User: I have a nanobody and its target, cystatin-A-like isoform X1 from the sponge Dysidea avara, possibly just one domain of it. How does the starting design sit?

Target: MTRRKCDPVDPDDPTRFQRCTPPKQATSEIQSIADRVKVDAEKRLGKRFAMYKAIDYETQTVDGLNFKVKVQVSPQTPSYIELVVLRDLMGKYKLIKVESVNS

Starting nanobody: DVQLVESGGGLVQPGGSLRLSCAASGDGFIFDIMGWYRQAPGKQRELVATIFKNGEGLYADSVKGRFTISRDNAKNTVYLQMNSLRPEDTAVYYCNAERLVSNGYSENYWGQGTLVTVSS

Co-folded model of the target and the binder:
Amino acid sequence: MTRRKCDPVDPDDPTRFQRCTPPKQATSEIQSIADRVKVDAEKRLGKRFAMYKAIDYETQTVDGLNFKVKVQVSPQTPSYIELVVLRDLMGKYKLIKVESVNS
Amino acid sequence: DVQLVESGGGLVQPGGSLRLSCAASGDGFIFDIMGWYRQAPGKQRELVATIFKNGEGLYADSVKGRFTISRDNAKNTVYLQMNSLRPEDTAVYYCNAERLVSNGYSENYWGQGTLVTVSS
Repeated sequence: MTRRKCDPVDPDDPTRFQRCTPPKQATSEIQSIADRVKVDAEKRLGKRFAMYKAIDYETQTVDGLNFKVKVQVSPQTPSYIELVVLRDLMGKYKLIKVESVNS
Repeated sequence: DVQLVESGGGLVQPGGSLRLSCAASGDGFIFDIMGWYRQAPGKQRELVATIFKNGEGLYADSVKGRFTISRDNAKNTVYLQMNSLRPEDTAVYYCNAERLVSNGYSENYWGQGTLVTVSS
């Protein structure tokens, strides 16, 4: 199956692009990280999620650590979002990007 | 109460090696994320390496191939093996450990730092 492409580490300096790790099955730690940005993700998408289960993730080292997390948000017709969550240099979590995705 | 205590810093010549250790004083829990950060005088703090509970390590590009992060969960300790040291590695190195809790809170701890000086 086609994997998500990694975003550049710094969009103004593509030479700092770091390859993502291969996708791994989400752990309880990854679910906890996704939970920290759930409210913000709902706000940005204008939706309230019926479920919120992390499925898989990738990581990137940036100025901090990016987690790219695929989250299932509907059980009936499975639908997904993709989160990019930054753990910054102070250990705080910020939602960088959220998109609805198919599959 | 959890305290992180770094050790192993010092003065070393370029090309040398040091091994940093960070021991947590708390009993009986395994941190979800541990890591090493550094800050040189007048510069921003930067991530050096991170290690997950399962032993997966991630590195800043500037240290890949030279530094190795590891952890010993039984000793509540994280290590940073630093090889092929360069003057730009000179910094105070800080240990970080985080316990993720399910209610959206985390316990995030920082050590006081250990100085590494690489003099040319």

Advisor: Every structure and binding outcome here is computed, not measured. Numbering is sequential along each chain, not an antibody scheme.

The nanobody's CDR2 lies over the target's strand residues T59, T61, L65 and F67. CDR3 reaches the target helix at E29 and R36, along with Y93 on a strand. Binder Y37, N96 and E98 converge on target R87, while binder D32 sits near the like-charged target E29.

User: What does Y105L/S106G/N108A in CDR3 do?

Advisor: It underperforms the start in silico and is dropped. Position 105 loses its backbone hydrogen bond to target R36, and 108 loses its bond to the target's G91 backbone. Position 106 only grazes R36 either way. The lost bonds may be responsible, but no edit is isolated.

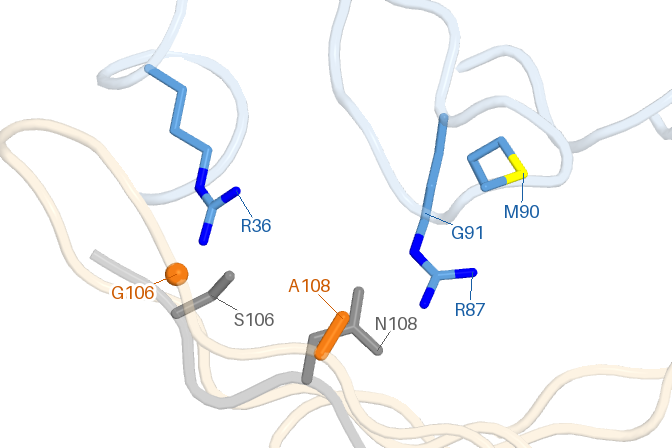
N108A and S106G by target R36, R87, M90 and G91, with old side chains gray, new ones orange and target residues blue. Throughout, dashed lines are the polar contacts of just the one model drawn; the text follows the consensus of the predictions, so the two can differ.

User: And L100F, in the same loop?

Advisor: The modelled interface improves, making this the running best. Leucine rests against target E29, R36 and Y93; phenylalanine trades R36 for S32 and I33. The broader ring probably covers the helix better, outweighing the loss of binder Y105's backbone bond to R36.

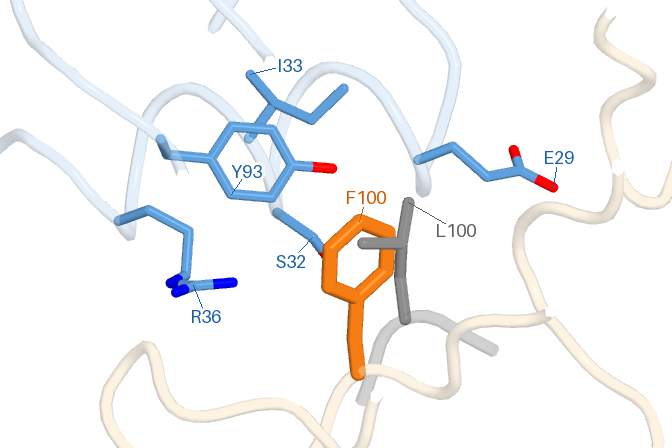
L100F with target E29, S32, I33, R36 and Y93.

User: What about L58D in CDR2?

Advisor: The modelled interaction gets weaker, so leucine stays. Aspartate keeps its contacts with target T59 and L65 and adds a hydrogen bond to T59. However, binder E56 loses its bond to target Y57, and binder F100 leaves target Y93. The new bond may not repay those losses and the cost of shielding a charge from water.

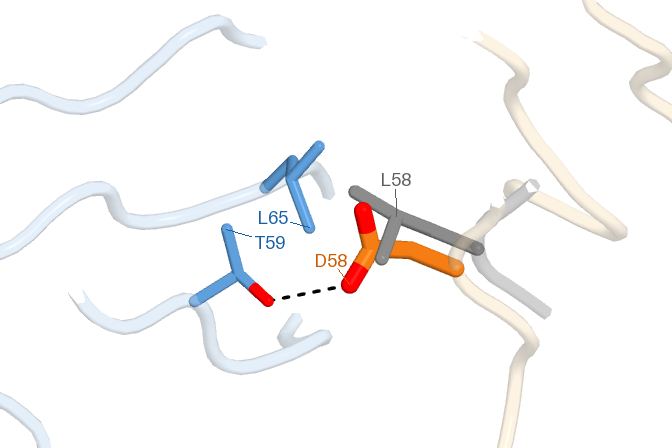
L58D with target T59 and L65.

User: How does N96G/F100S/Y105R in CDR3 fare?

Advisor: It underperforms the running best in silico. Glycine gives up N96's hydrogen bond to target R87, serine swaps F100's broad packing for a bond to target R36, and position 105 still only skims R36. Lost packing is a plausible cause, though the edits cannot be separated.

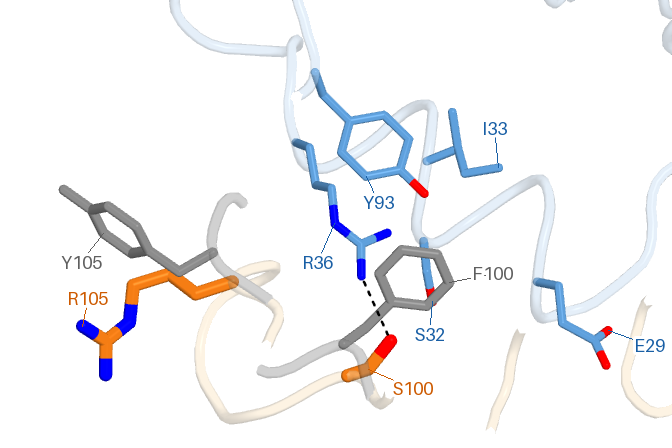
F100S and Y105R with target E29, S32, I33, R36 and Y93.

User: And E56D/L58D/N108H, across CDR2 and CDR3?

Advisor: The modelled interaction gets stronger, and all three edits carry forward. D58 now hydrogen bonds to target T59 and to T61's side chain and backbone, while lying against Q60 and L65. D56 keeps contact with target K24 and Y57, though without the K24 salt bridge here. H108 retains the bond to target G91 and adds packing.

Since L58D alone underperforms, its value seems to depend on its companions. Perhaps the shorter D56 lets CDR2 settle differently.

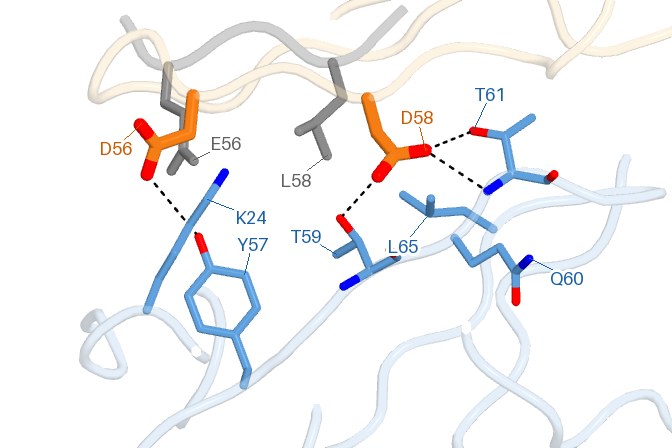
L58D and E56D with target K24, Y57, T59, Q60, T61 and L65.

User: What happens with N54D in CDR2?

Advisor: The modelled interface deteriorates, so N54 remains. Both residues merely brush target T27. Neighbouring binder contacts are gained and lost, without clearly explaining the result.

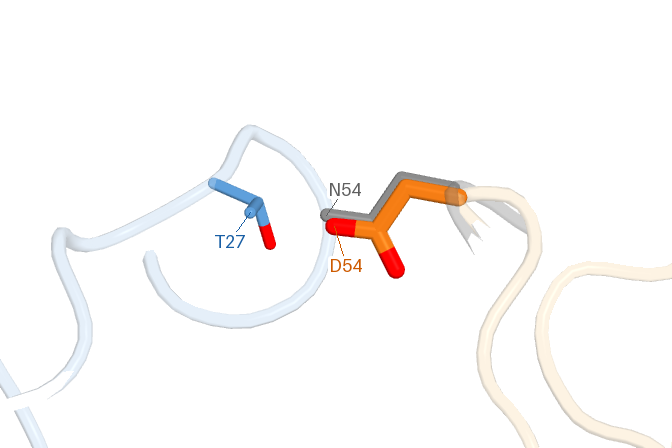
N54D beside target T27.

User: What about K53Y/Y105W/S106W?

Advisor: It underperforms badly in silico, with no reliable placement on the target. In the running best, K53 forms a salt bridge with target E29, while Y105's backbone and S106 hydrogen bond to target R36. Losing the charge pair or crowding R36 with large rings could each contribute.

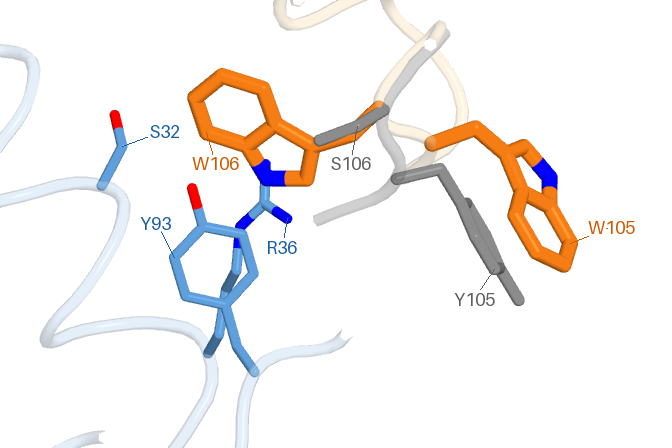
S106W and Y105W with target S32, R36 and Y93.

User: And F52N in CDR2?

Advisor: The modelled interaction gets far weaker, leaving no dependable binding geometry. F52 lies against target T59 and F67. A small polar amide is probably a poor cover for that largely nonpolar patch.

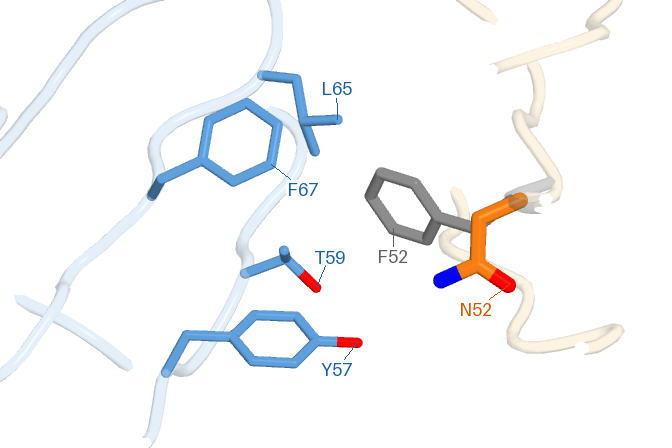
F52N with target Y57, T59, L65 and F67.

User: How about Y59F/E98R/G104L?

Advisor: The modelled interface deteriorates sharply, and the complex becomes uncertain. Y59 and G104 make only glancing contacts, but E98 forms salt bridges with target R36 and R87 and hydrogen bonds to Y93. Placing arginine between arginines is the likeliest problem, though it is not isolated.

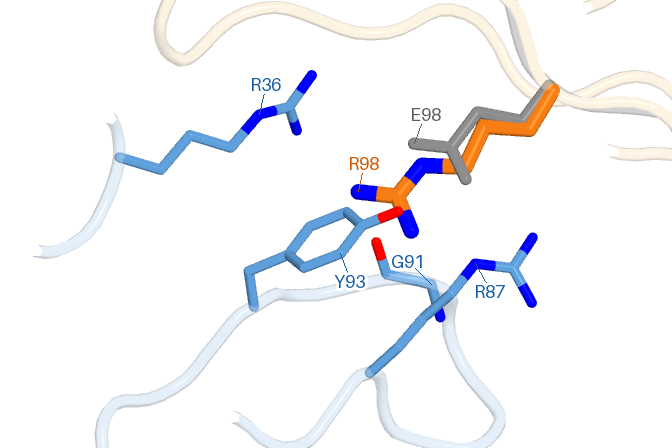
E98R with target R36, R87, G91 and Y93.

User: What does D56R in CDR2 do?

Advisor: This variant heavily underperforms in silico and finds no convincing fit. D56 touches target K24 and hydrogen bonds to Y57. Arginine is longer and positive, so repulsion from K24 is a reasonable explanation.

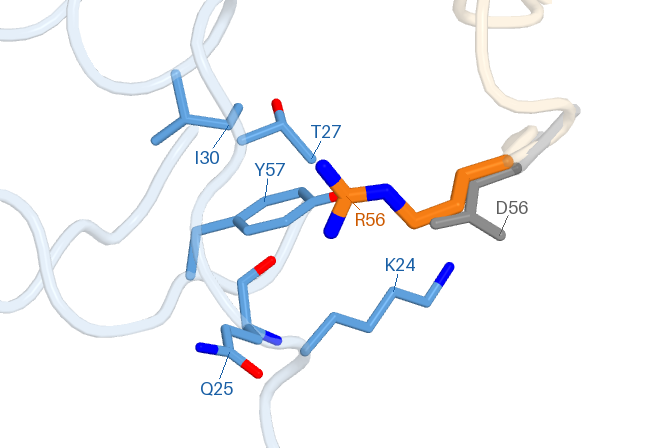
D56R with target K24, Q25, T27, I30 and Y57.

User: And G57Q/F100H/H108F?

Advisor: The modelled interaction gets much weaker, with no trustworthy arrangement. Binder G57 has no lasting target contact, but glycine may permit the loop's shape. Histidine makes the helix-facing ring at 100 more polar, and phenylalanine at 108 cannot donate a side-chain hydrogen bond to target G91. Any of these could matter.

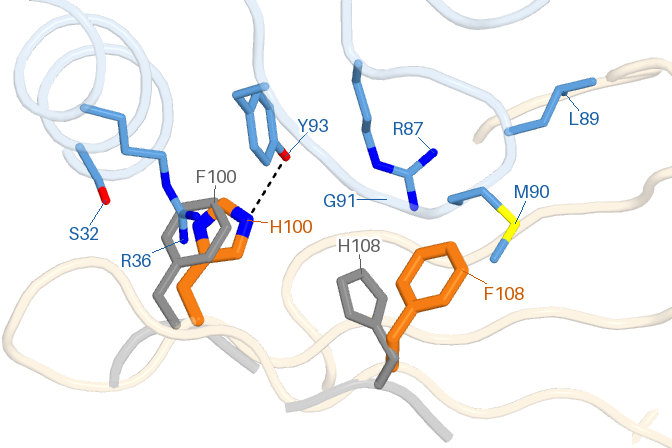
F100H and H108F with target S32, R36, R87, L89, M90, G91 and Y93.

User: What about Y59F alone?

Advisor: It underperforms in silico, so tyrosine stays. Position 59 goes from slight contact with target T61 to a backbone hydrogen bond, so the contacts do not explain the decline.

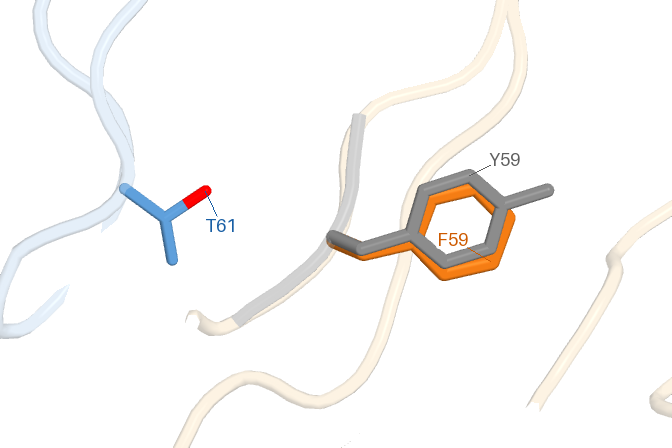
Y59F beside target T61.

User: And E98G in CDR3?

Advisor: The modelled interface deteriorates severely, and the nanobody's position becomes unclear. Glycine removes the carboxylate linking target R36, R87 and Y93, and may loosen the loop. This single edit suggests E98 is an anchor.

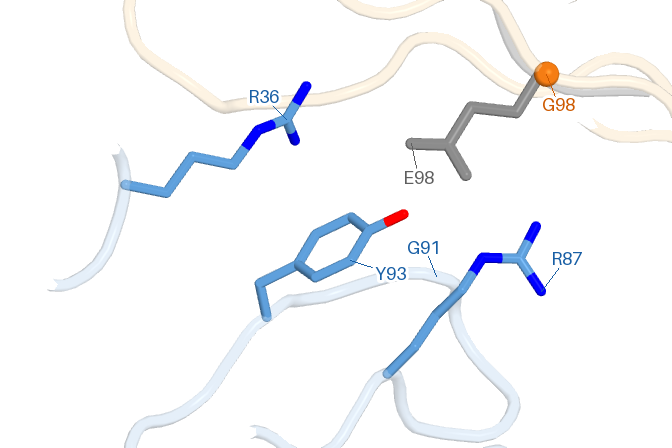
E98G with target R36, R87, G91 and Y93.

User: How does F52M in CDR2 fare?

Advisor: It outperforms the running best in silico and replaces it. Methionine lets go of target T59 but stays against F67, and binder K53 gains packing on target E29. Given F52N's result, the site appears to need a nonpolar side chain, though not a ring. Methionine's flexibility may ease the fit.

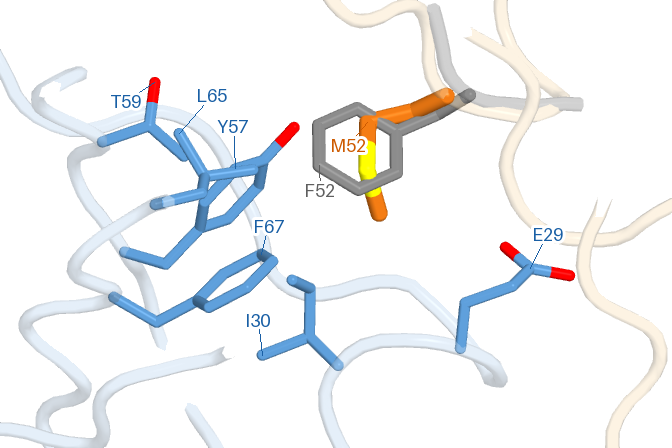
F52M with target E29, I30, Y57, T59, L65 and F67.

User: What about K53R/N96L/F100V?

Advisor: The modelled interaction gets far weaker, and no credible complex emerges. Arginine preserves the charge that K53 offers target E29. Leucine, however, cannot replace N96's hydrogen bond to target R87, and valine has less reach across the helix than F100. Their separate effects are unknown.

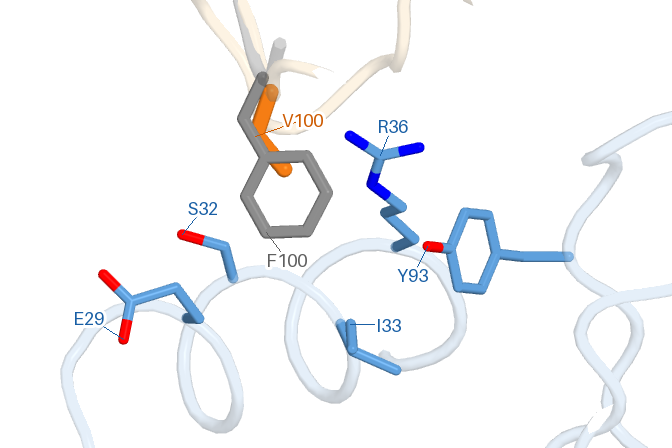
F100V with target E29, S32, I33, R36 and Y93.

User: And D58E/F100W/G104T?

Advisor: It underperforms by a wide margin in silico, without a well-defined placement. Every side chain grows at an existing contact: D58 at target T59 and T61, F100 on the helix, and G104, whose backbone bonds to target R36. Crowding is plausible, but cannot be pinned on one edit.

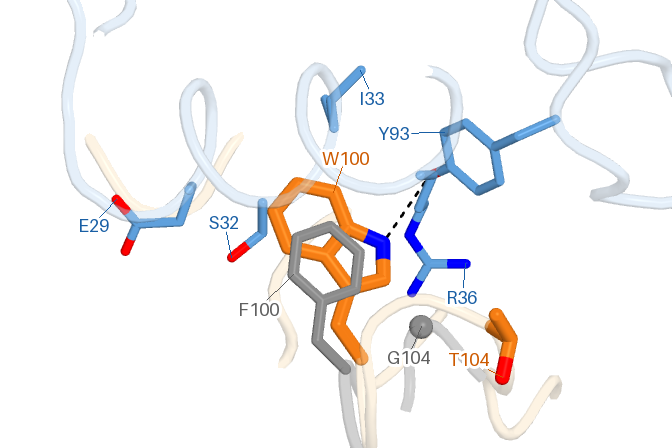
F100W and G104T with target E29, S32, I33, R36 and Y93.

User: What does D32A/I33E/D56W, in CDR1 and CDR2, do?

Advisor: The modelled interface deteriorates greatly, leaving the docking unresolved. Alanine removes the like charge near target E29, but glutamate replaces I33's nonpolar contact with target R87. Tryptophan also forfeits the salt bridge D56 makes with target K24 in the running best. Any benefit from D32A is hidden.

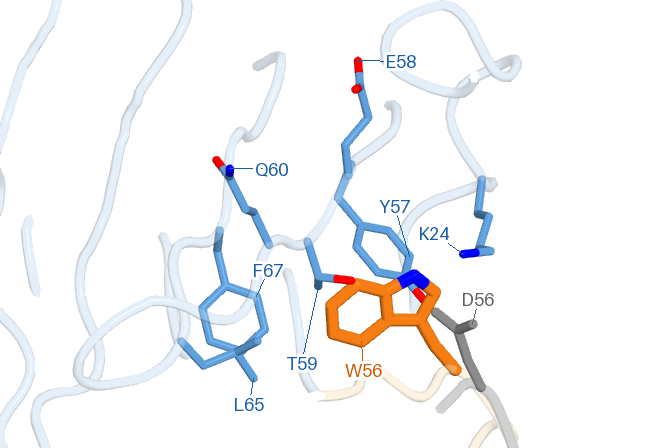
D56W with target K24, Y57, E58, T59, Q60, L65 and F67.

User: Which design is best overall?

Advisor: The one carrying F52M/E56D/L58D/L100F/N108H. It far outperforms the start in silico, with a confidently predicted interface.

Final nanobody: DVQLVESGGGLVQPGGSLRLSCAASGDGFIFDIMGWYRQAPGKQRELVATIMKNGDGDYADSVKGRFTISRDNAKNTVYLQMNSLRPEDTAVYYCNAERFVSNGYSEHYWGQGTLVTVSS

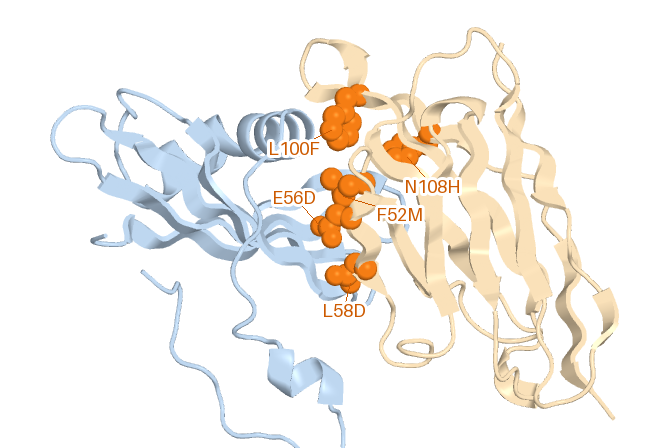
The final complex, with the target pale blue, the binder pale orange and side chains that differ from the start as orange spheres.

User: So what does this target want from a binder?

Advisor: The predictions favor an acid at binder 98, between target R36 and R87, and a short acid at 56, facing target K24 and Y57. They favor nonpolar cover elsewhere: phenylalanine at 100 on the helix and methionine at 52 against target F67. Aspartate at 58, bonding to target T59 and T61, is favored only alongside D56 and H108.

The best design also keeps K53 paired with target E29, Y37 and N96 bonded to target R87, and residues 104 to 106 bonded to target R36, though none is tested alone.

The predictions argue against removing the acid at 98, a positive charge at 56, a small polar residue at 52, N54D and Y59F. Extra bulk around target R36 also looks risky, but that evidence comes only from combined edits.